# Mutating a nanobody against HPr

The target was an HPr family phosphocarrier protein from Bacillales.

Target sequence: MNKTYTIPFSEGLHARPASQFVQLVQDFDGHVQIDKEGKRINGKSVIHIMTLGAKKGDQLTIALTGEETAEAELFARLDDFFSA

Starting nanobody, numbered sequentially along the chain: QVQLVESGGGLVQPGGSLRLSCVDSRSIFSNYLKNWYRQAPGKERELVAALADDGESGYADSVKGRFTISRDNAKNTVYLQMRDLKPEDTAVYYCNLFNLRTLRPSPWGQGTQVTVSS

Modelled complex:
């Protein structure tokens, strides 16, 4: 399952928002992939997220691969995270 | 209080190399993301490279394949090896530690100037 989000943070995906994202997804039993303009990285890696150079207004596609209910629950939390 | 001192900058011709050093006056590298940033005149500070305790590293696309971040924990030192330098790499370079537990960065040092010019 995947969803596309627009980055709302004035700082983009720098160290603090990247670390907060990883804290949200790190315990998900499955794979978390982030795609920005064809660049795909591990969504559980703070360093890889930071290297995306993603800025406010950029779009990210997040792909979750795991148990269906767990995916739906995590996307609900990601909806809140990216709506801030 | 963490106090970082950057060194190793200078004037270099295109295609040249420099190695930057960042020395922490205290032994506190554990649980920190080790980062190099740079800031060119009129631009925002940008990430160049990052290194985690487990050895994972990452680079901005503009420097990937040319720059290498490393560390020597015995010397409390983080390095940035820069190769194949370009005029676009001209900037003040800063090292910074990000505490993964508290989500707080270290104070910024004065940085070290790198100038790539023919």
């Amino acid at each position: 399952m995947n969803k596309t989000y627009t980055i709302p943070f004035s700082e983009g995906l720098h160290a603090r928002p990247a670390s907060q994202f990883v804290q949200l997804v790190q315990d998900f039993d499955g794979h978390v992939q982030i795609d920005k303009e064809g660049k795909r990285i591990n969504g559980k890696s703070v360093i890889h997220i930071m290297t995306l150079g993603a800025k406010k207004g950029d779009q990210l596609t997040i792909a979750l691969t795991g148990e269906e209910t767990a995916e739906a629950e995590l996307f609900a939390r990601l909806d809140d995270f990216f709506s801030a | 209080q963490v106090q970082l001192v950057e060194s190793g900058g200078g004037l270099v011709q295109p295609g040249g190399s420099l190695r930057l050093s960042c020395v922490d006056s205290r032994s506190i590298f554990s649980n920190y993301l080790k980062n190099w940033y740079r800031q060119a005149p009129g631009k925002e500070r940008e990430l160049v490279a990052a290194l985690a305790d487990d050895g994972e590293s990452g680079y901005a696309d503009s420097v990937k394949g040319r720059f290498t971040i490393s560390r020597d924990n015995a010397k409390n030192t983080v390095y940035l090896q820069m190769r194949d330098l370009k005029p676009e790499d001209t900037a003040v370079y800063y090292c910074n530690l990000f505490n993964l537990r508290t989500l707080r960065p270290s104070p910024w040092g004065q940085g070290t100037q790198v100038t790539v010019s023919s």

All structures and binding outcomes here came from computational prediction, not measurement.

## 1. Gly58Asp and Leu103Trp

The nanobody's Gly58 (CDR2) grazed target Ile47 and Thr51, and the backbone of its Leu103 (CDR3) hydrogen-bonded to target Arg16. Given both mutations, the variant was expected to fall far short of the starting design, which remained the incumbent. Asp58 hydrogen-bonded to target His48 and Thr51, and Trp103 lay against Ala15, Ser19, Val46 and Met50. However, the pose shifted and older contacts broke, perhaps outweighing these gains.

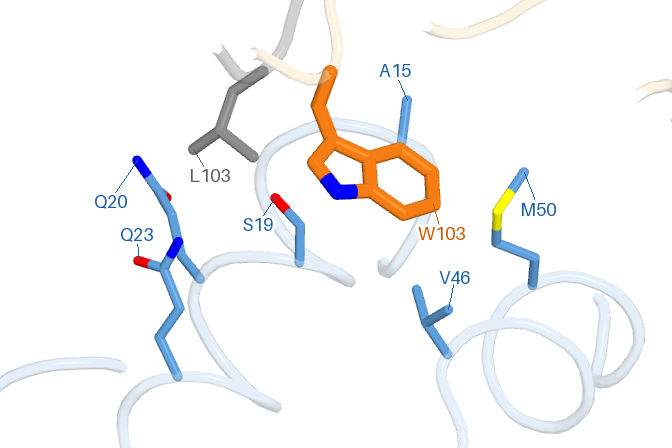
Leu103Trp near target Ala15, Ser19, Val46 and Met50, with the old side chain gray, the new one orange and target residues blue. These views use one predicted model apiece and draw its polar contacts as dashes; the text follows the consensus of the predictions, so the two can differ.

## 2. Ser57Tyr and Pro105Leu

Ser57 (CDR2) brushed target Ile47 and His48, while Pro105 (CDR3) hardly reached Arg16. Following these mutations, the complex was predicted to be more stable, and both were kept. Tyr57 stayed peripheral, but Leu105 packed against target Ala15, and the framework's Tyr37 gained a hydrogen bond to target His14. Better nonpolar packing may have helped, though neither mutation was tested alone.

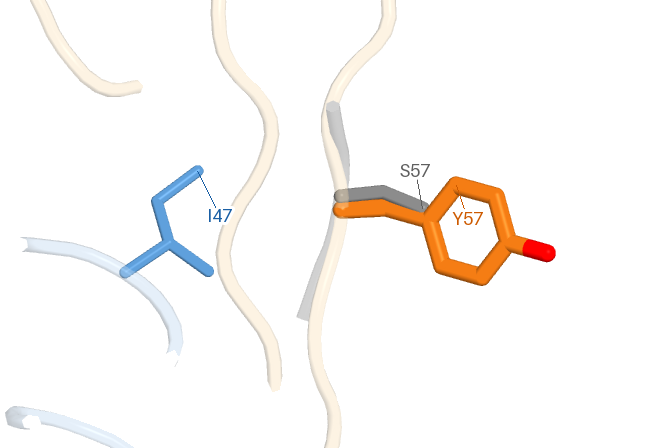
Ser57Tyr beside target Ile47.

## 3. Leu105Phe

Leu105 rested on target Ala15. With phenylalanine there, predicted engagement held about steady, and the incumbent stayed. The ring met the same alanine, whose small methyl group probably offered little more to bury.

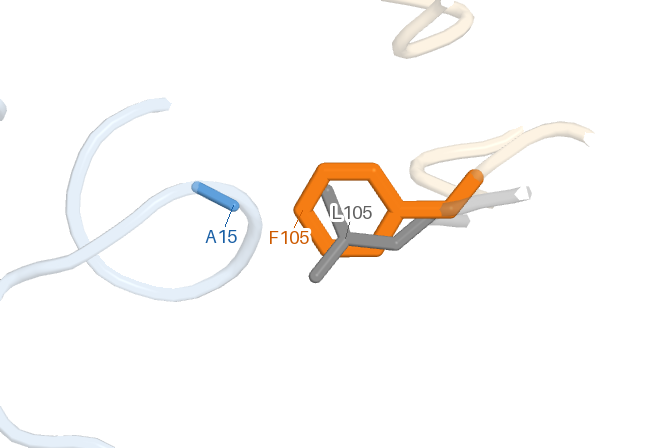
Leu105Phe beside target Ala15.

## 4. Thr102Trp and Leu103Tyr

In CDR3, Thr102 skimmed target Arg16, while Leu103 packed against Arg16 and Ser19 and retained its backbone hydrogen bond. The change hurt predicted binding and was dropped. Trp102 found no new partner. Tyr103 hydrogen-bonded to target Gln23 but lost the backbone bond to Arg16, possibly a poor exchange.

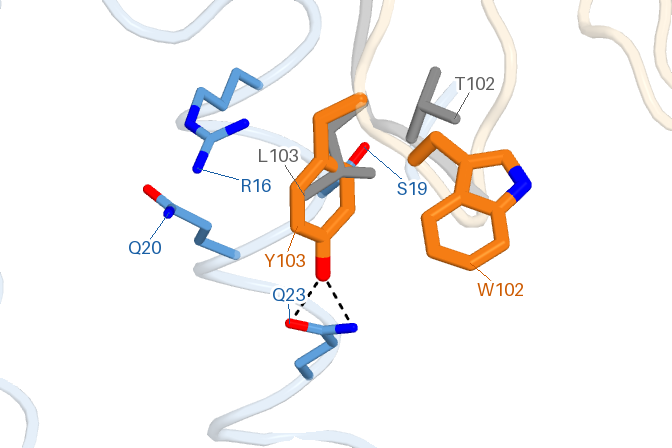
Thr102Trp and Leu103Tyr near target Arg16, Ser19, Gln20 and Gln23.

## 5. Gly58Pro

Gly58 lay at the margin of target Ile47 and Thr51. Proline here was a large setback for predicted binding and was discarded. The pose moved, bringing Tyr57 onto the target but parting the nanobody's Leu47 from target Met50, Ala50 from target Ile47, and Glu56 from target Ser45. Proline's constrained backbone may have distorted this stretch.

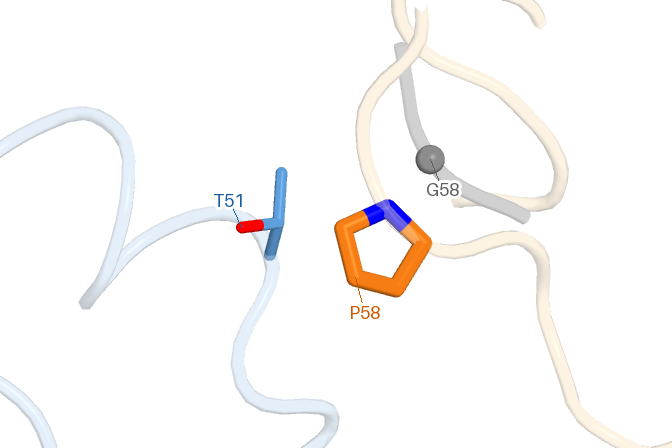
Gly58Pro near target Thr51, with the old binder laid onto the new pose.

## 6. Tyr59Phe and Phe98Leu

Tyr59 (CDR2) just reached target Thr51, whereas Phe98 (CDR3) covered Ala15, Arg16 and Ser19. The variant was predicted to bind worse, so the incumbent stood. Phe59 remained marginal, Leu98 met only Ala15, and Leu103 lost its bond to target Arg16. Losing the ring at 98 seemed the likelier cause.

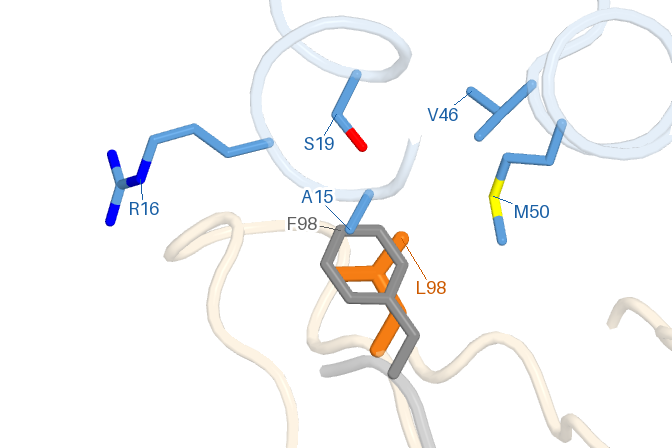
Phe98Leu among target Ala15, Arg16, Ser19, Val46 and Met50.

## 7. Gly58Leu

Gly58 still made only glancing contact with target Ile47 and Thr51. Given leucine, the variant was expected to trail the incumbent badly and was set aside. No reliable pose emerged, so a poor fit for the greasy, branched side chain was only a guess.

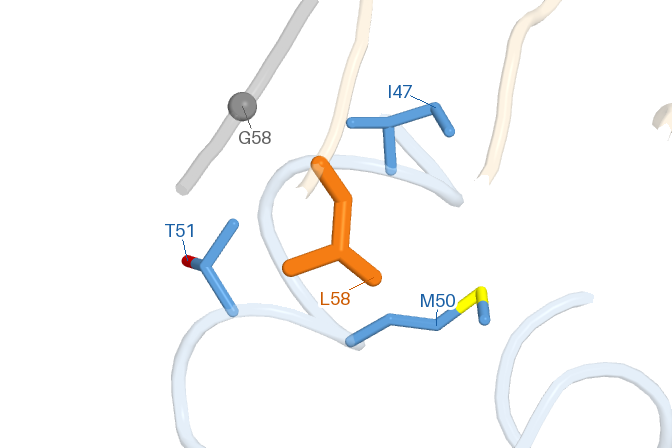
Gly58Leu near target Ile47, Met50 and Thr51.

## 8. Leu33Arg and Phe98Ile

Leu33 (CDR1) leaned on target Ile47, and Phe98 on Ala15, Arg16 and Ser19. After these mutations, the modelled complex was far less stable, and neither was kept. There was no trustworthy pose to inspect. Placing a charge against a hydrophobic patch or removing the ring could each have been responsible.

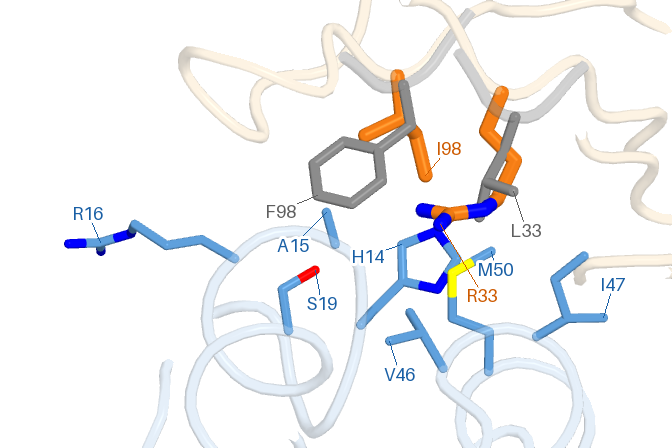
Leu33Arg and Phe98Ile near target Ala15, Arg16, Ser19, Ile47 and Met50.

## 9. Phe98Tyr

Phe98 lay across target Ala15, Arg16 and Ser19 without hydrogen bonding. With tyrosine, predicted engagement strengthened, and the variant became the incumbent. Tyr98 packed against target Ala15 and Met50 and hydrogen-bonded to Ser19 and the backbone of Ala15 and Arg16. The hydroxyl apparently satisfied polar groups beside the ring, more than offsetting the loss of Leu103's backbone bond.

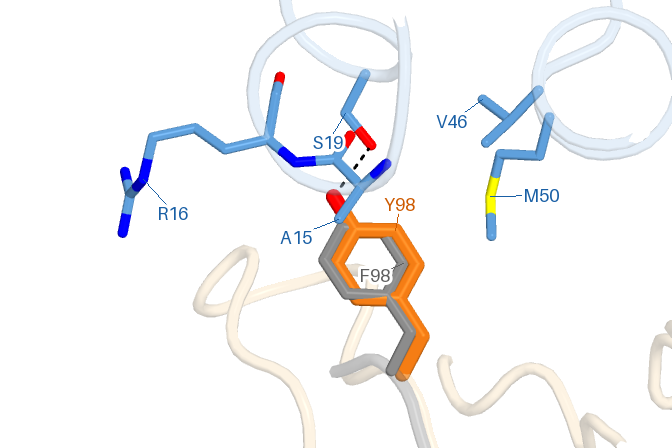
Phe98Tyr among target Ala15, Arg16, Ser19, Val46 and Met50.

## 10. Leu33Ile and Gly58Asp

Leu33 contacted target Ile47, and Gly58 sat loosely by Ile47 and Thr51. The change helped predicted binding, and both mutations were carried forward. Ile33 spanned target Val46 and Ile47, Asp58 hydrogen-bonded to His48 and Thr51, and the nanobody's Ala52 settled against target Ile47. Aspartate made the same bonds as in variant 1, now without a shifted pose, but its contribution could not be separated from isoleucine's.

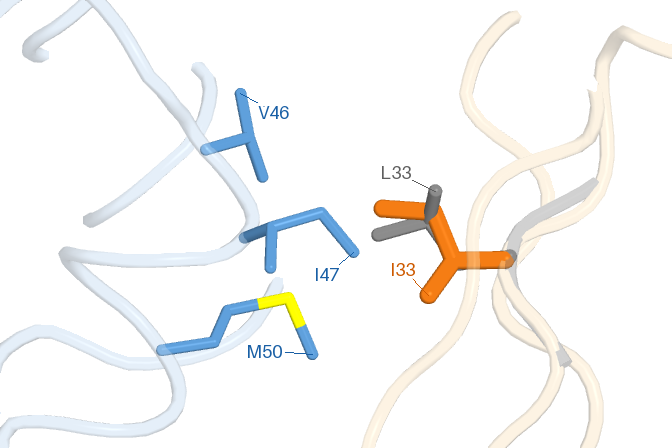
Leu33Ile beside target Val46, Ile47 and Met50.

## 11. Ala52His and Leu103Ile

Ala52 (CDR2) abutted target Ile47, and Leu103 rested on Arg16 and Ser19. Together, the mutations were a severe setback for predicted binding and were rejected. The pose was too uncertain to explain why, although histidine might have crowded a spot that suited a methyl group.

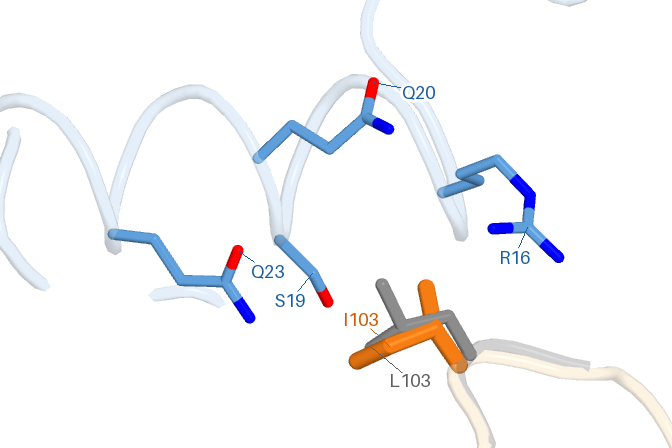
Leu103Ile near target Arg16, Ser19, Gln20 and Gln23, with the variant laid onto the earlier design's pose.

## 12. Leu100Met and Leu103Trp

Leu100 (CDR3) grazed target Ser19 and Val46, while Leu103 packed against Arg16 and Ser19. The variant was predicted to bind about as well, leaving the incumbent in place. Met100 reached target Val46, and Trp103 extended along the helix to Gln20 and Gln23, for no evident net gain. With both of its mutations now tolerated elsewhere, variant 1 had probably suffered from their combination or the earlier background.

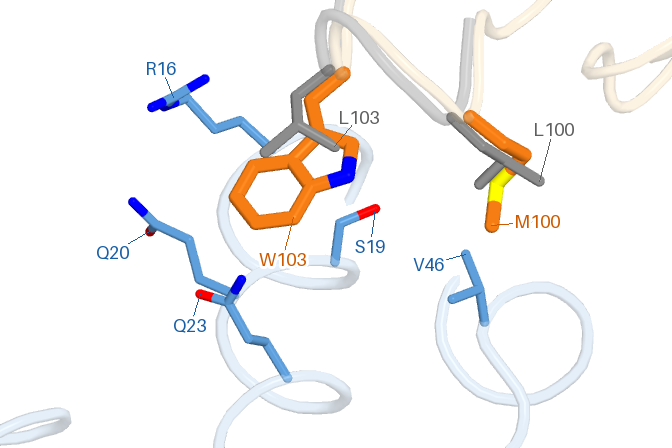
Leu100Met and Leu103Trp near target Arg16, Ser19, Gln20, Gln23 and Val46.

## 13. Tyr98Phe and Leu105Phe

Tyr98 hydrogen-bonded to target Ser19 and the Ala15 backbone and packed against Ala15 and Met50; Leu105 also touched Ala15. With both replaced, the variant was expected to fall well below the incumbent and was dropped. Each phenylalanine met only Ala15, and Leu103 left target Ser19. Since Leu105Phe had been neutral earlier, the missing hydroxyl was the stronger suspect.

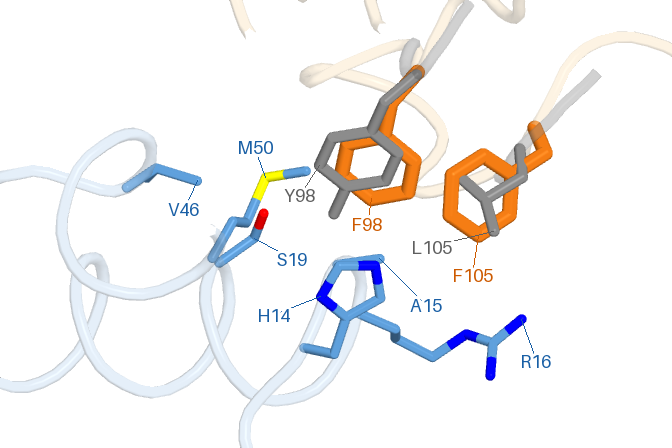
Tyr98Phe and Leu105Phe near target His14, Ala15, Ser19 and Met50.

## 14. Ala50Ile

The nanobody's Ala50 (CDR2) sat against target Ile47. Following this mutation, the predicted complex was much less stable, so alanine stayed. Ile50 added contact with target Met50, but Ile33 lost target Val46 and Asp58 lost its bond to Thr51. The extra bulk probably pushed its neighbors off their partners.

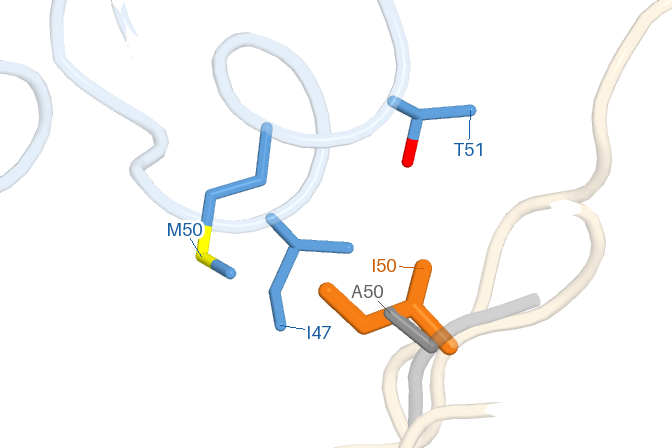
Ala50Ile beside target Ile47, Met50 and Thr51.

## 15. Tyr98Phe

Tyr98 combined packing on target Ala15 and Met50 with hydrogen bonds to Ser19 and the Ala15 backbone. With phenylalanine as the only change, predicted engagement weakened, and tyrosine was retained. The ring still met Ala15, Ser19 and Met50, which pointed to the lost hydrogen bonds as the cost.

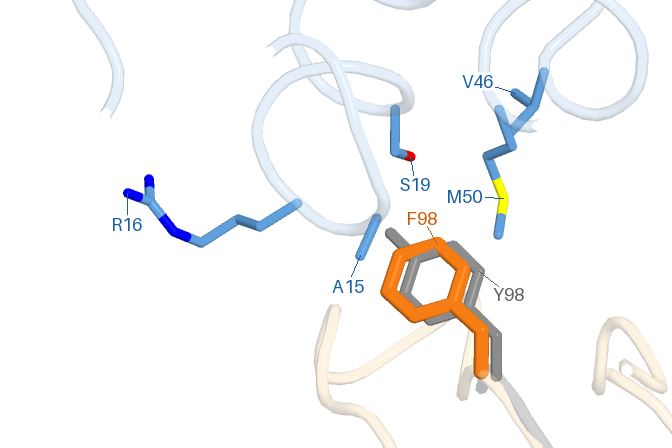
Tyr98Phe among target Ala15, Arg16, Ser19, Val46 and Met50.

## 16. Tyr59His and Tyr98Phe

Tyr59 brushed target Lys39 and Thr51, while Tyr98 bonded to Ser19 and the Ala15 backbone. The change badly hurt predicted binding and was not kept. His59 stayed marginal, Phe98 lost the hydrogen bonds and target Met50, and Leu103 slipped off Ser19. The drop exceeded that for Tyr98Phe alone, suggesting that histidine added a cost, though its own contacts hardly explained it.

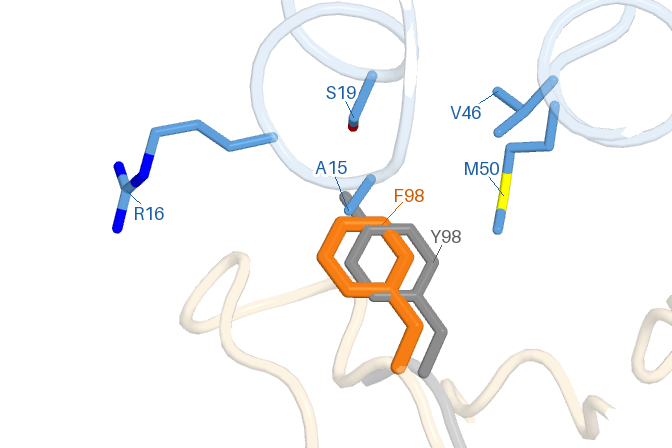
Tyr98Phe near target Ala15, Ser19 and Met50.

## What this target wants from a binder

The best design was variant 10, carrying Leu33Ile, Ser57Tyr, Gly58Asp, Phe98Tyr and Pro105Leu. It had a confidently modelled interface and was predicted to bind far better than the start.

Final sequence: QVQLVESGGGLVQPGGSLRLSCVDSRSIFSNYIKNWYRQAPGKERELVAALADDGEYDYADSVKGRFTISRDNAKNTVYLQMRDLKPEDTAVYYCNLYNLRTLRLSPWGQGTQVTVSS

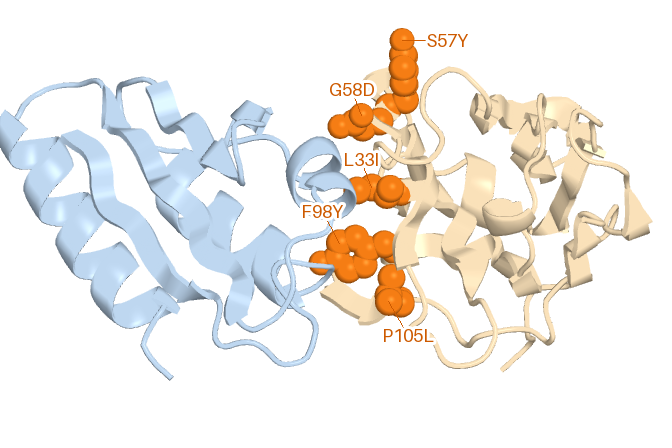
The final complex, with the target pale blue, the nanobody pale orange and side chains that differ from the start as orange spheres.

The predictions favored compact nonpolar side chains around target Val46 and Ile47, supplied by the nanobody's Ile33, Ala50 and Ala52, with its Leu47 covering target Met50. Polar partners bordered this patch: Glu56 bonded to target Ser45 and His48, Asp58 to His48 and Thr51, and Tyr37 to His14, while Asp61 formed a salt bridge with target Lys39.

The clearest preference was for tyrosine at 98, with its ring against target Ala15 and Met50 and its hydroxyl reaching Ser19 and the nearby backbone. Leucine sufficed at 103 and 105, where larger rings brought no predicted gain.

The predictions argued against bulk at 50, proline or leucine at 58, and losing the hydroxyl at 98. Arginine at 33 and histidine at 52 or 59 were also suspect, though tested only alongside other mutations. New contacts tended to pay off only when the pose and most existing contacts survived.